# Side-chain changes in a minibinder against a LysM domain-containing protein

The binder covers a surface formed by one face of a long, alanine-rich helix and an adjoining group of short helices and loops. This surface belongs to a LysM peptidoglycan-binding domain-containing protein from Anaerolineae, and the binder is a helical miniprotein of 86 residues. All structures are computed, and every verdict on binding is a prediction drawn from a modeled interface rather than a measurement.

Target: MTQKDPFREAREKIRRQQEARKNQESTRQHDAAVKAQKELMDRRLAAARAKAAQRAKEEQIAQEKATLPVEYTVQPGDSLSAIALKFYGNAAYWEVIYQANRKRIGNNPSLIQVGQVLTIPKLD

Starting binder: MEETEEERERRRRAKTFFRNLYDDAKALVEEMKKKGIDASEGENFIKSIETIRKKAEKMSVEVLEFNEDDMSRIFMRFLEEFRKSQ

Folding the sequences together gives this model.
């Protein structure tokens, strides 16, 4: 049941979106042109929204960095790497969090628990 | 430095894993952008992979494999969230 390949699913989705409908032999050149213009506009709107959302996330991360250090309560599904991704924008910095909380976490950085309070230090 | 042959093989396998993960993460981010989905966390995840790859020769094999496990879990969560948003 856990055999799903997320990488394969993502690739398959791309292929389905590339499925070309070649039934456009149309005396409806006008309709095809209108449709193409609408699709271009829709793609531009979608790209603008994605860019705005990305920019908002970048501002949130920058704001959170400006407030470090903070206390953070471990949530379901967290790992130190996921927390580092959230607060630093880079999961590879989990060791900074681990060292700041070594006494509370102990010798195994994988063993953080929901409800545990960790100090998220400022990056030096 | 003085890695054993076993450690050298483990490091090579981990480096291959991160190369493949980078490619897969880029494909996911491109798909998210096409659908207008916020890809900022995916971009940061890609940056995380790049950081690990740059340090891969200097990390102990144990730490490199720890990163492999954690990054796998994070990527699987991204794929699950993407699937649910469809």
């Amino acid at each position: 049941m856990t055999q799903k390949d997320p990488f394969r699913e993502a690739r398959e989705k791309i292929r389905r979106q590339q499925e070309a409908r070649k039934n456009q032999e149309s005396t409806r050149q006008h309709d095809a042109a209108v449709k193409a213009q609408k699709e271009l506009m829709d793609r531009r709107l979608a790209a603008a929204r994605a860019k705005a959302a990305q920019r908002a996330k970048e501002e949130q991360i920058a704001q959170e960095k400006a407030t470090l250090p903070v206390e953070y309560t471990v949530q379901p599904g967290d790992s130190l790497s996921a927390i580092a991704l959230k607060f630093y924008g880079n999961a590879a910095y989990w060791e900074v969090i681990y060292q700041a909380n070594r006494k509370r976490i102990g010798n195994n950085p994988s063993l953080i628990q929901v409800g545990q309070v960790l100090t998220i230090p400022k990056l030096d | 430095m003085e890695e054993t042959e076993e450690e050298r093989e483990r490091r090579r396998r981990a480096k291959t894993f991160f190369r493949n993960l980078y490619d897969d993460a880029k494909a996911l981010v491109e798909e998210m952008k096409k659908k207008g989905i916020d890809a900022s966390e995916g971009e940061n995840f890609i940056k995380s992979i790049e950081t690990i790859r740059k340090k891969a020769e200097k990390m102990s094999v144990e730490v490199l494999e720890f990163n492999e496990d954690d990054m796998s879990r994070i990527f699987m969560r991204f794929l699950e969230e993407f699937r649910k948003s469809q």

At the start, the binder's second helix runs past target Q54, K57 and G89 to A92, with binder S48 and T51 hydrogen-bonding to target N90. Its third helix lies against target S81, A82, L85, W94 and P109. Each candidate carries mutations in the binder and is compared with the working design, the best one found up to that point.

## The binder's loop and the margins of the interface

For the D38W+R77Q variant, predicted affinity falls sharply relative to the working design. Binder D38, in the loop before helix 2, rests against target A53 and forms a salt bridge with target K57, while R77 in helix 3 only grazes target G77 and A82. Tryptophan is much larger than aspartate and cannot supply that charge pairing. The candidate has no reliable docked position, however, so its contacts are unknown.

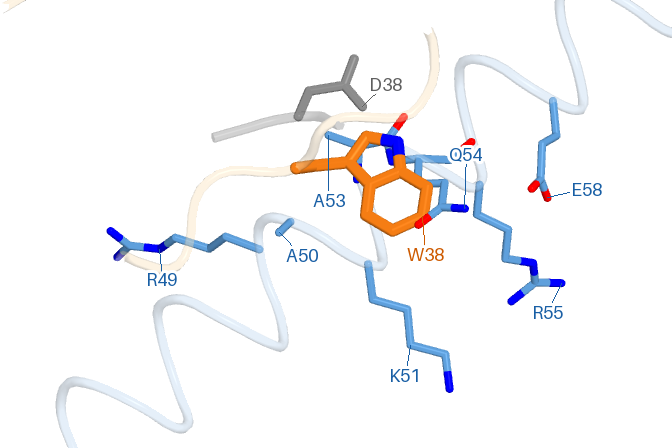
D38W, overlaid on the earlier design's pose near target A50, A53 and Q54, with the old side chain in gray, the new one in orange and target residues in blue. The close-ups each come from a single predicted structure, whose polar contacts are dashed; a bond that most other predictions lack is treated as absent in the text.

G36I+M76Y is strongly unfavorable for predicted binding. Binder G36, in the same loop, skims target A46, and M76 in helix 3 has no lasting target contact. The model again fails to place the candidate with confidence. Glycine permits backbone turns that isoleucine resists, so a distorted loop is one possible cause.

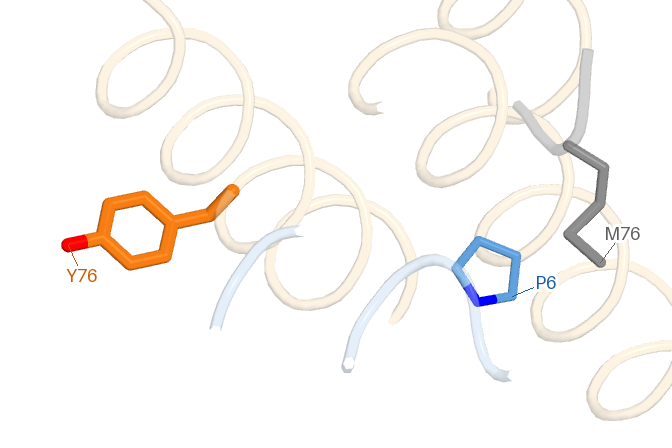
M76Y, overlaid on the earlier design's pose, with target P6.

Introduced into the working design, E41P+M76F produces a large predicted loss in binding. Neither binder residue touches the target consistently beforehand, and no dependable complex emerges afterward. Proline lacks a backbone amide hydrogen and may disturb the start of helix 2. This candidate and the previous one also share an aromatic ring at position 76, which could contribute to both losses.

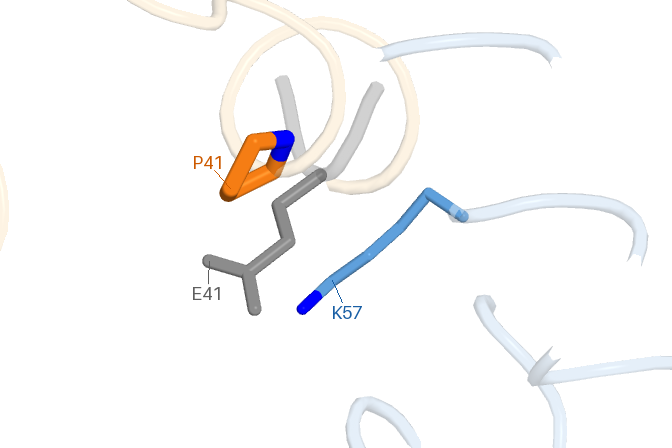
E41P with target K57.

According to the structural model, D38F+F45M greatly decreases binding. An aromatic ring again replaces the binder aspartate that pairs with target K57, and helix 2 loses a phenylalanine that brushes target L85. The binding geometry becomes uncertain. Both aromatic substitutions at position 38 thus accompany large losses, though neither is tested alone.

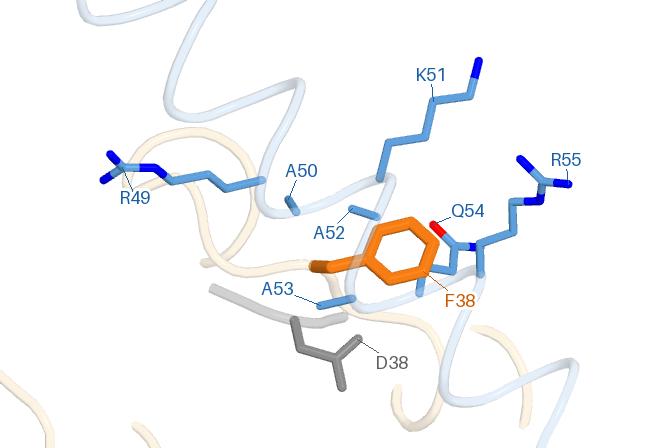
D38F, overlaid on the earlier design's pose, with target A50, A53 and Q54.

For the L21M+Q86H variant, predicted affinity drops. Binder position 21 lies in helix 1 and position 86 at the C-terminus, and neither holds a target contact before or after mutation. The binder shifts on the target, but the contacts do not explain the loss. The starting sequence remains the working design.

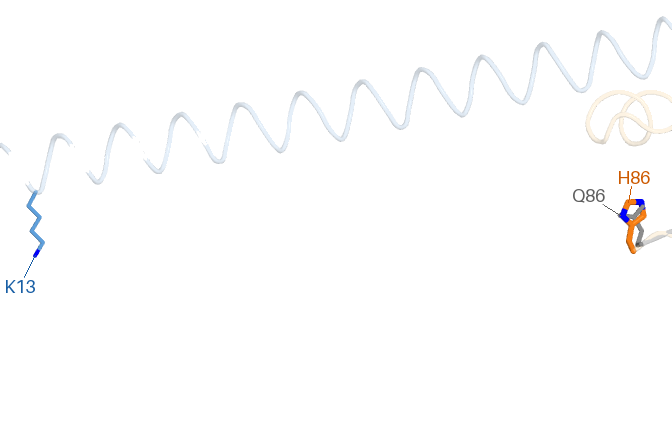
Q86H with target K13.

## The target's A91–W94 stretch and neighboring surfaces

K55R+M71F is favorable for predicted binding. In helix 2 of the binder, R55 approaches target Y93 as loosely as the lysine does. In helix 3, M71 only skims target A91, whereas F71 sits against both A91 and A92. The binder settles into a shifted position, and its F66 gains contact with target S110. A flat, rigid ring plausibly covers the alanine methyl groups better than a flexible methionine, although the two mutations are not separated. Both enter the working design.

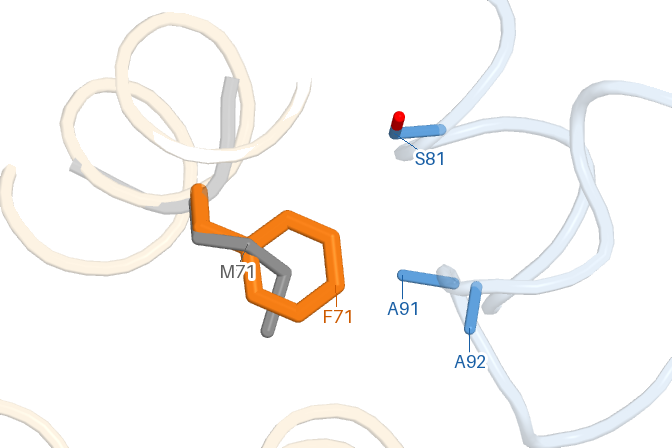
M71F with target S81, A91 and A92.

Introduced into this new working design, F45W+F71I produces a steep loss in predicted binding. Binder W45 keeps the contact that F45 now makes with target L85, but I71 reaches target A91 without A92. Binder E41 also leaves target L85, and binder D70 no longer nestles against target S81. The result fits a need for a broad ring at position 71, though the larger tryptophan could also displace its neighbors.

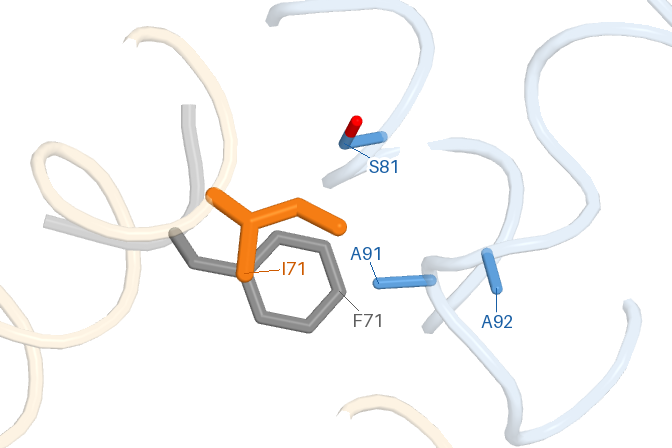
F71I with target S81, A91 and A92.

The model indicates that E43L+I52L markedly decreases binding. Both positions lie in the binder's second helix. Leucine at 43 removes a negative charge close to target E58, but trades a hydrogen bond to target Q54 for simple packing. At 52, the snug contact with target A92 becomes marginal. These losses appear to outweigh both the relief of repulsion and a closer contact between binder R55 and target Y93.

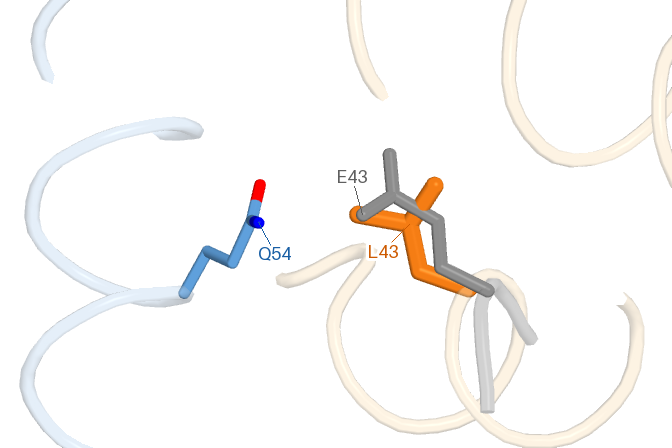
E43L with target Q54.

For the E41D+V63L variant, computed affinity falls far below that of the working design. Binder D41 forms a salt bridge with target K57 in place of the glutamate's contact with target L85. In helix 3, V63 only grazes target W94 and E95, while L63 presses against W94. Despite these new contacts, the binder moves and its F66 loses target S110. The longer leucine may push this end of the helix out of place.

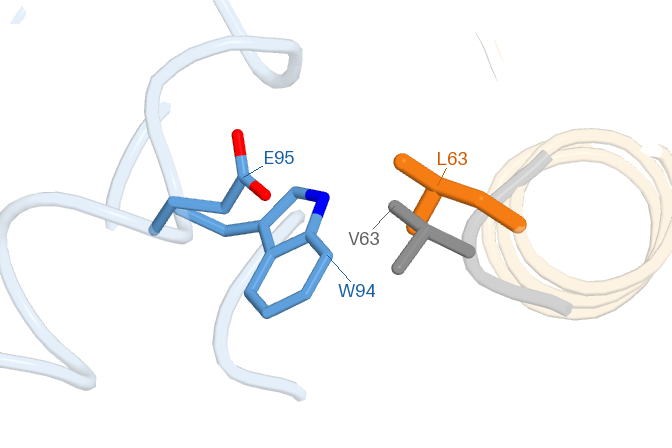
V63L with target W94 and E95.

V63A+N67S is predicted to favor binding. Both binder side chains become smaller, yet A63 fits against target W94 and S67 preserves the asparagine's hydrogen bond to that residue. Further along helix 3, binder D70 gains hydrogen bonds to target S79 and to the backbone of target S81. Less bulk beside the tryptophan probably lets the helix seat more closely. Both mutations are carried forward.

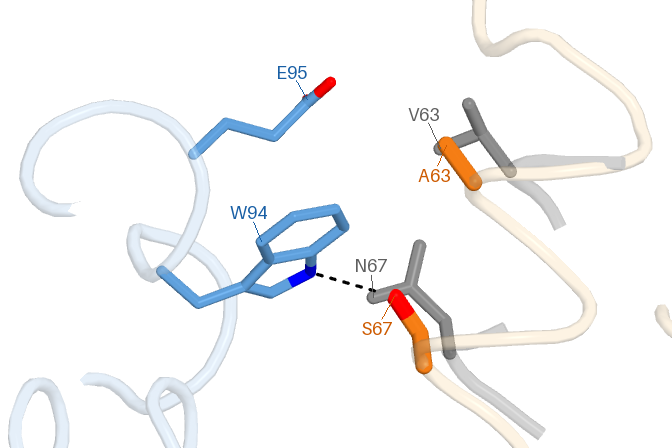
V63A+N67S with target W94 and E95.

## The long target helix

Added to the working design, A39S+N44L produces a predicted gain in binding. Binder A39, in the loop, has no persistent target contact, and serine there just reaches target A50. In helix 2, L44 retains the asparagine's contact with target G89 and adds target K57, whose hydrocarbon stem suits a nonpolar partner. Binder K33, S40 and E43 also come to rest against target A50, A53 and Q54, respectively. Leucine is the likelier contributor, but that is an inference, and the pair is kept together.

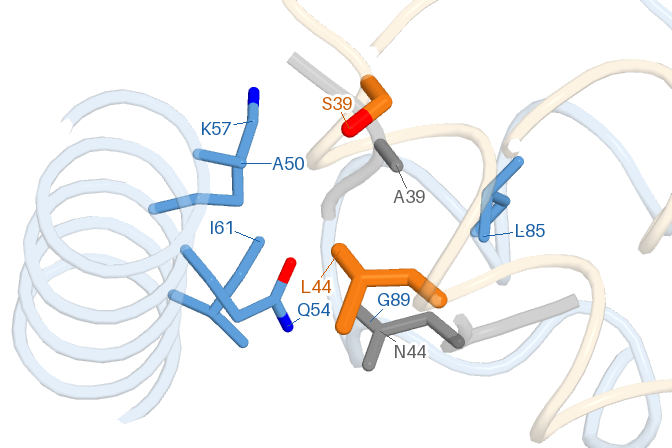
A39S+N44L with target A50, Q54, K57, I61, L85 and G89.

According to the model, D38Q+E43K decreases binding. By now binder D38 only brushes target A53, without its original salt bridge, so loss of that bridge cannot be the explanation. Q38 lies closer to A53, and K43 maintains the contact with target Q54. However, binder K33 and S40 lose their contacts with target A50 and A53, which suggests that this edge of the binder fits the helix less well.

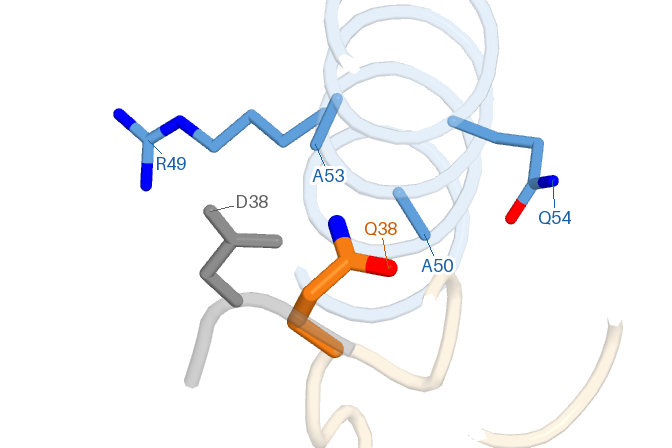
D38Q with target R49, A50, A53 and Q54.

## Around the central patch

For the I37L+R73G variant, predicted affinity stays about level. Binder loop position 37 makes no regular target contact with either side chain. In helix 3, glycine removes the arginine's faint contact with target S79, and binder D70 loses its hydrogen bond to the same serine. Neither interaction appears essential. The working design is unchanged.

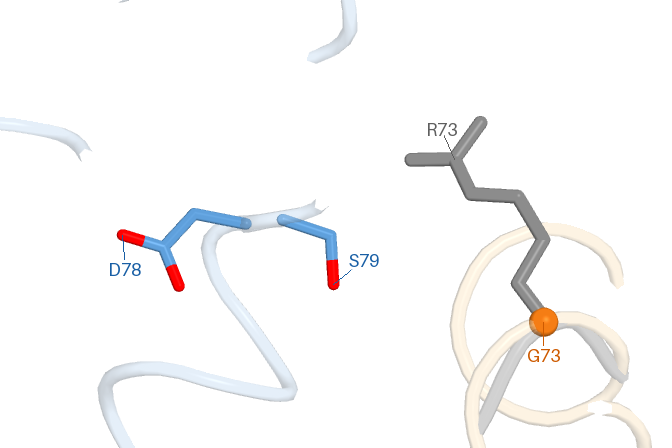
R73G with target D78 and S79.

S67N+R73K is unfavorable for modeled binding. The restored binder N67 still hydrogen-bonds to target W94, but binder A63 loses its fit against that ring. K73 makes no stable target contact, and the bond from binder D70 to target S79 disappears again. Since the previous candidate tolerates losing both that bond and the arginine, the larger side chain at 67 is the more probable cause.

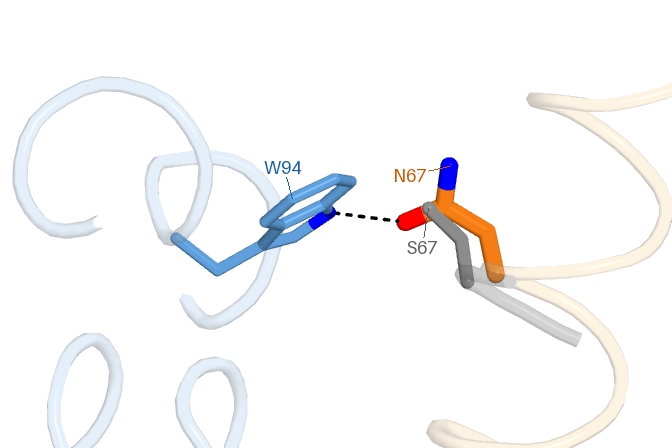
S67N with target W94.

Introduced into the working design, K33E+F45L produces essentially no net change in predicted binding. Binder position 33, in helix 1, stays against target A50 despite the charge reversal, as expected for a contact with an uncharged methyl group. L45 skims target L85 much as F45 does at this stage. Binder L44 gains contact with target L85, while binder R55 loses target Y93. The mutations are not adopted.

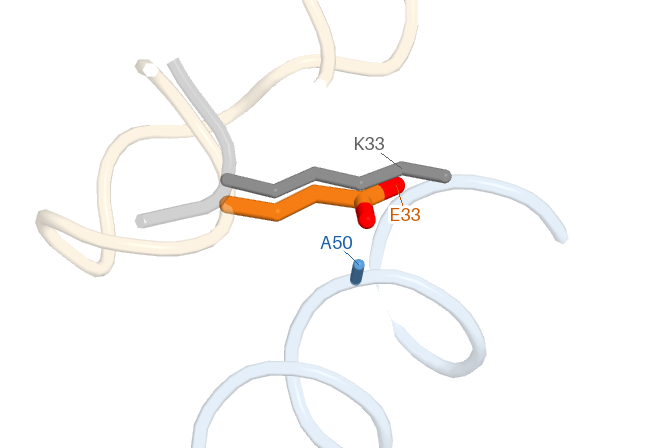
K33E with target A50.

According to the structural model, E41D+I52V leaves binding largely unaffected, and the working design stands. Binder D41 exchanges a marginal contact with target L85 for a salt bridge with target K57, with no evident benefit. V52 keeps the isoleucine's contact with target A92, which leucine earlier loosens. The tolerance of D41 here points to V63L as the cause of the earlier loss with E41D+V63L, although the background sequences differ.

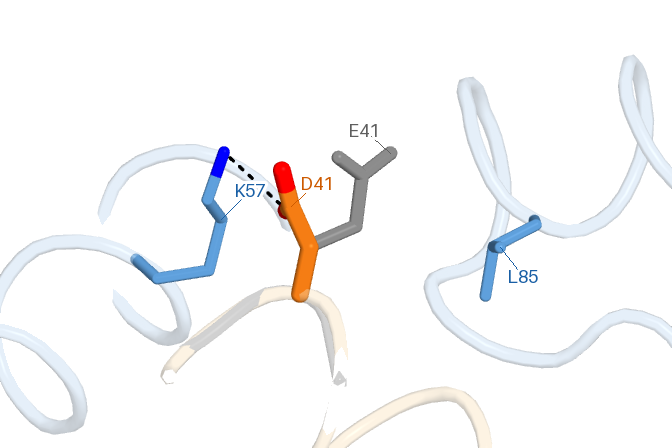
E41D with target K57 and L85.

## What the target surface favors

The best design overall carries A39S+N44L+K55R+V63A+N67S+M71F. Its interface is modeled with confidence, and it is predicted to bind far better than the starting binder.

Final binder: MEETEEERERRRRAKTFFRNLYDDAKALVEEMKKKGIDSSEGELFIKSIETIRKRAEKMSVEALEFSEDDFSRIFMRFLEEFRKSQ

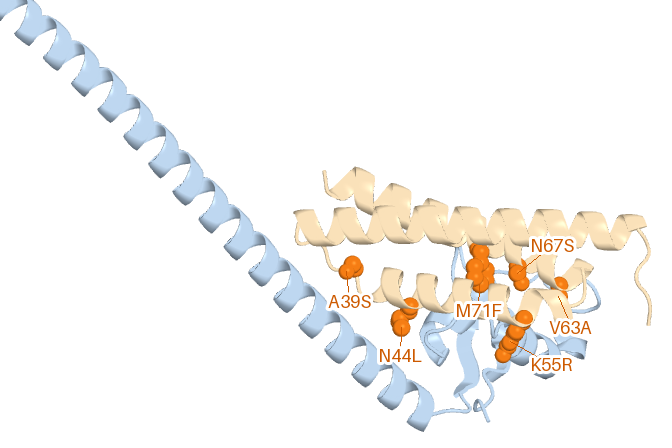
The final complex, with the target in pale blue, the binder in pale orange and side chains that differ from the start as orange spheres.

The predictions favor nonpolar cover over the target's small residues. Binder F71 spans target S81, A91 and A92, binder I74 meets target S81 and A82, and binder L44 bridges target K57 and G89. At binder position 52, a β-branched isoleucine or valine maintains contact with target A92. Around target W94, the favored arrangement is a small alanine at binder position 63 and a short hydrogen-bonding serine at 67, alongside the ring of F66.

Polar binder residues complete the modeled interface. S48 and T51 hydrogen-bond to target N90, D70 hydrogen-bonds to target S79 and S81, and K47 pairs with target E58. These binder positions are never mutated, so their importance is inferred from structure alone.

The predictions argue against extra bulk at binder positions 63 and 67, and against replacing F71 with isoleucine. Replacing G36, D38 or E43, or introducing P41, L52, W45 or an aromatic residue at 76, also accompanies predicted losses, though always with a second mutation. Binder positions 33, 37 and 73 appear more tolerant. Overall, the models favor a close fit of both binder helices across the surface over any isolated extra contact.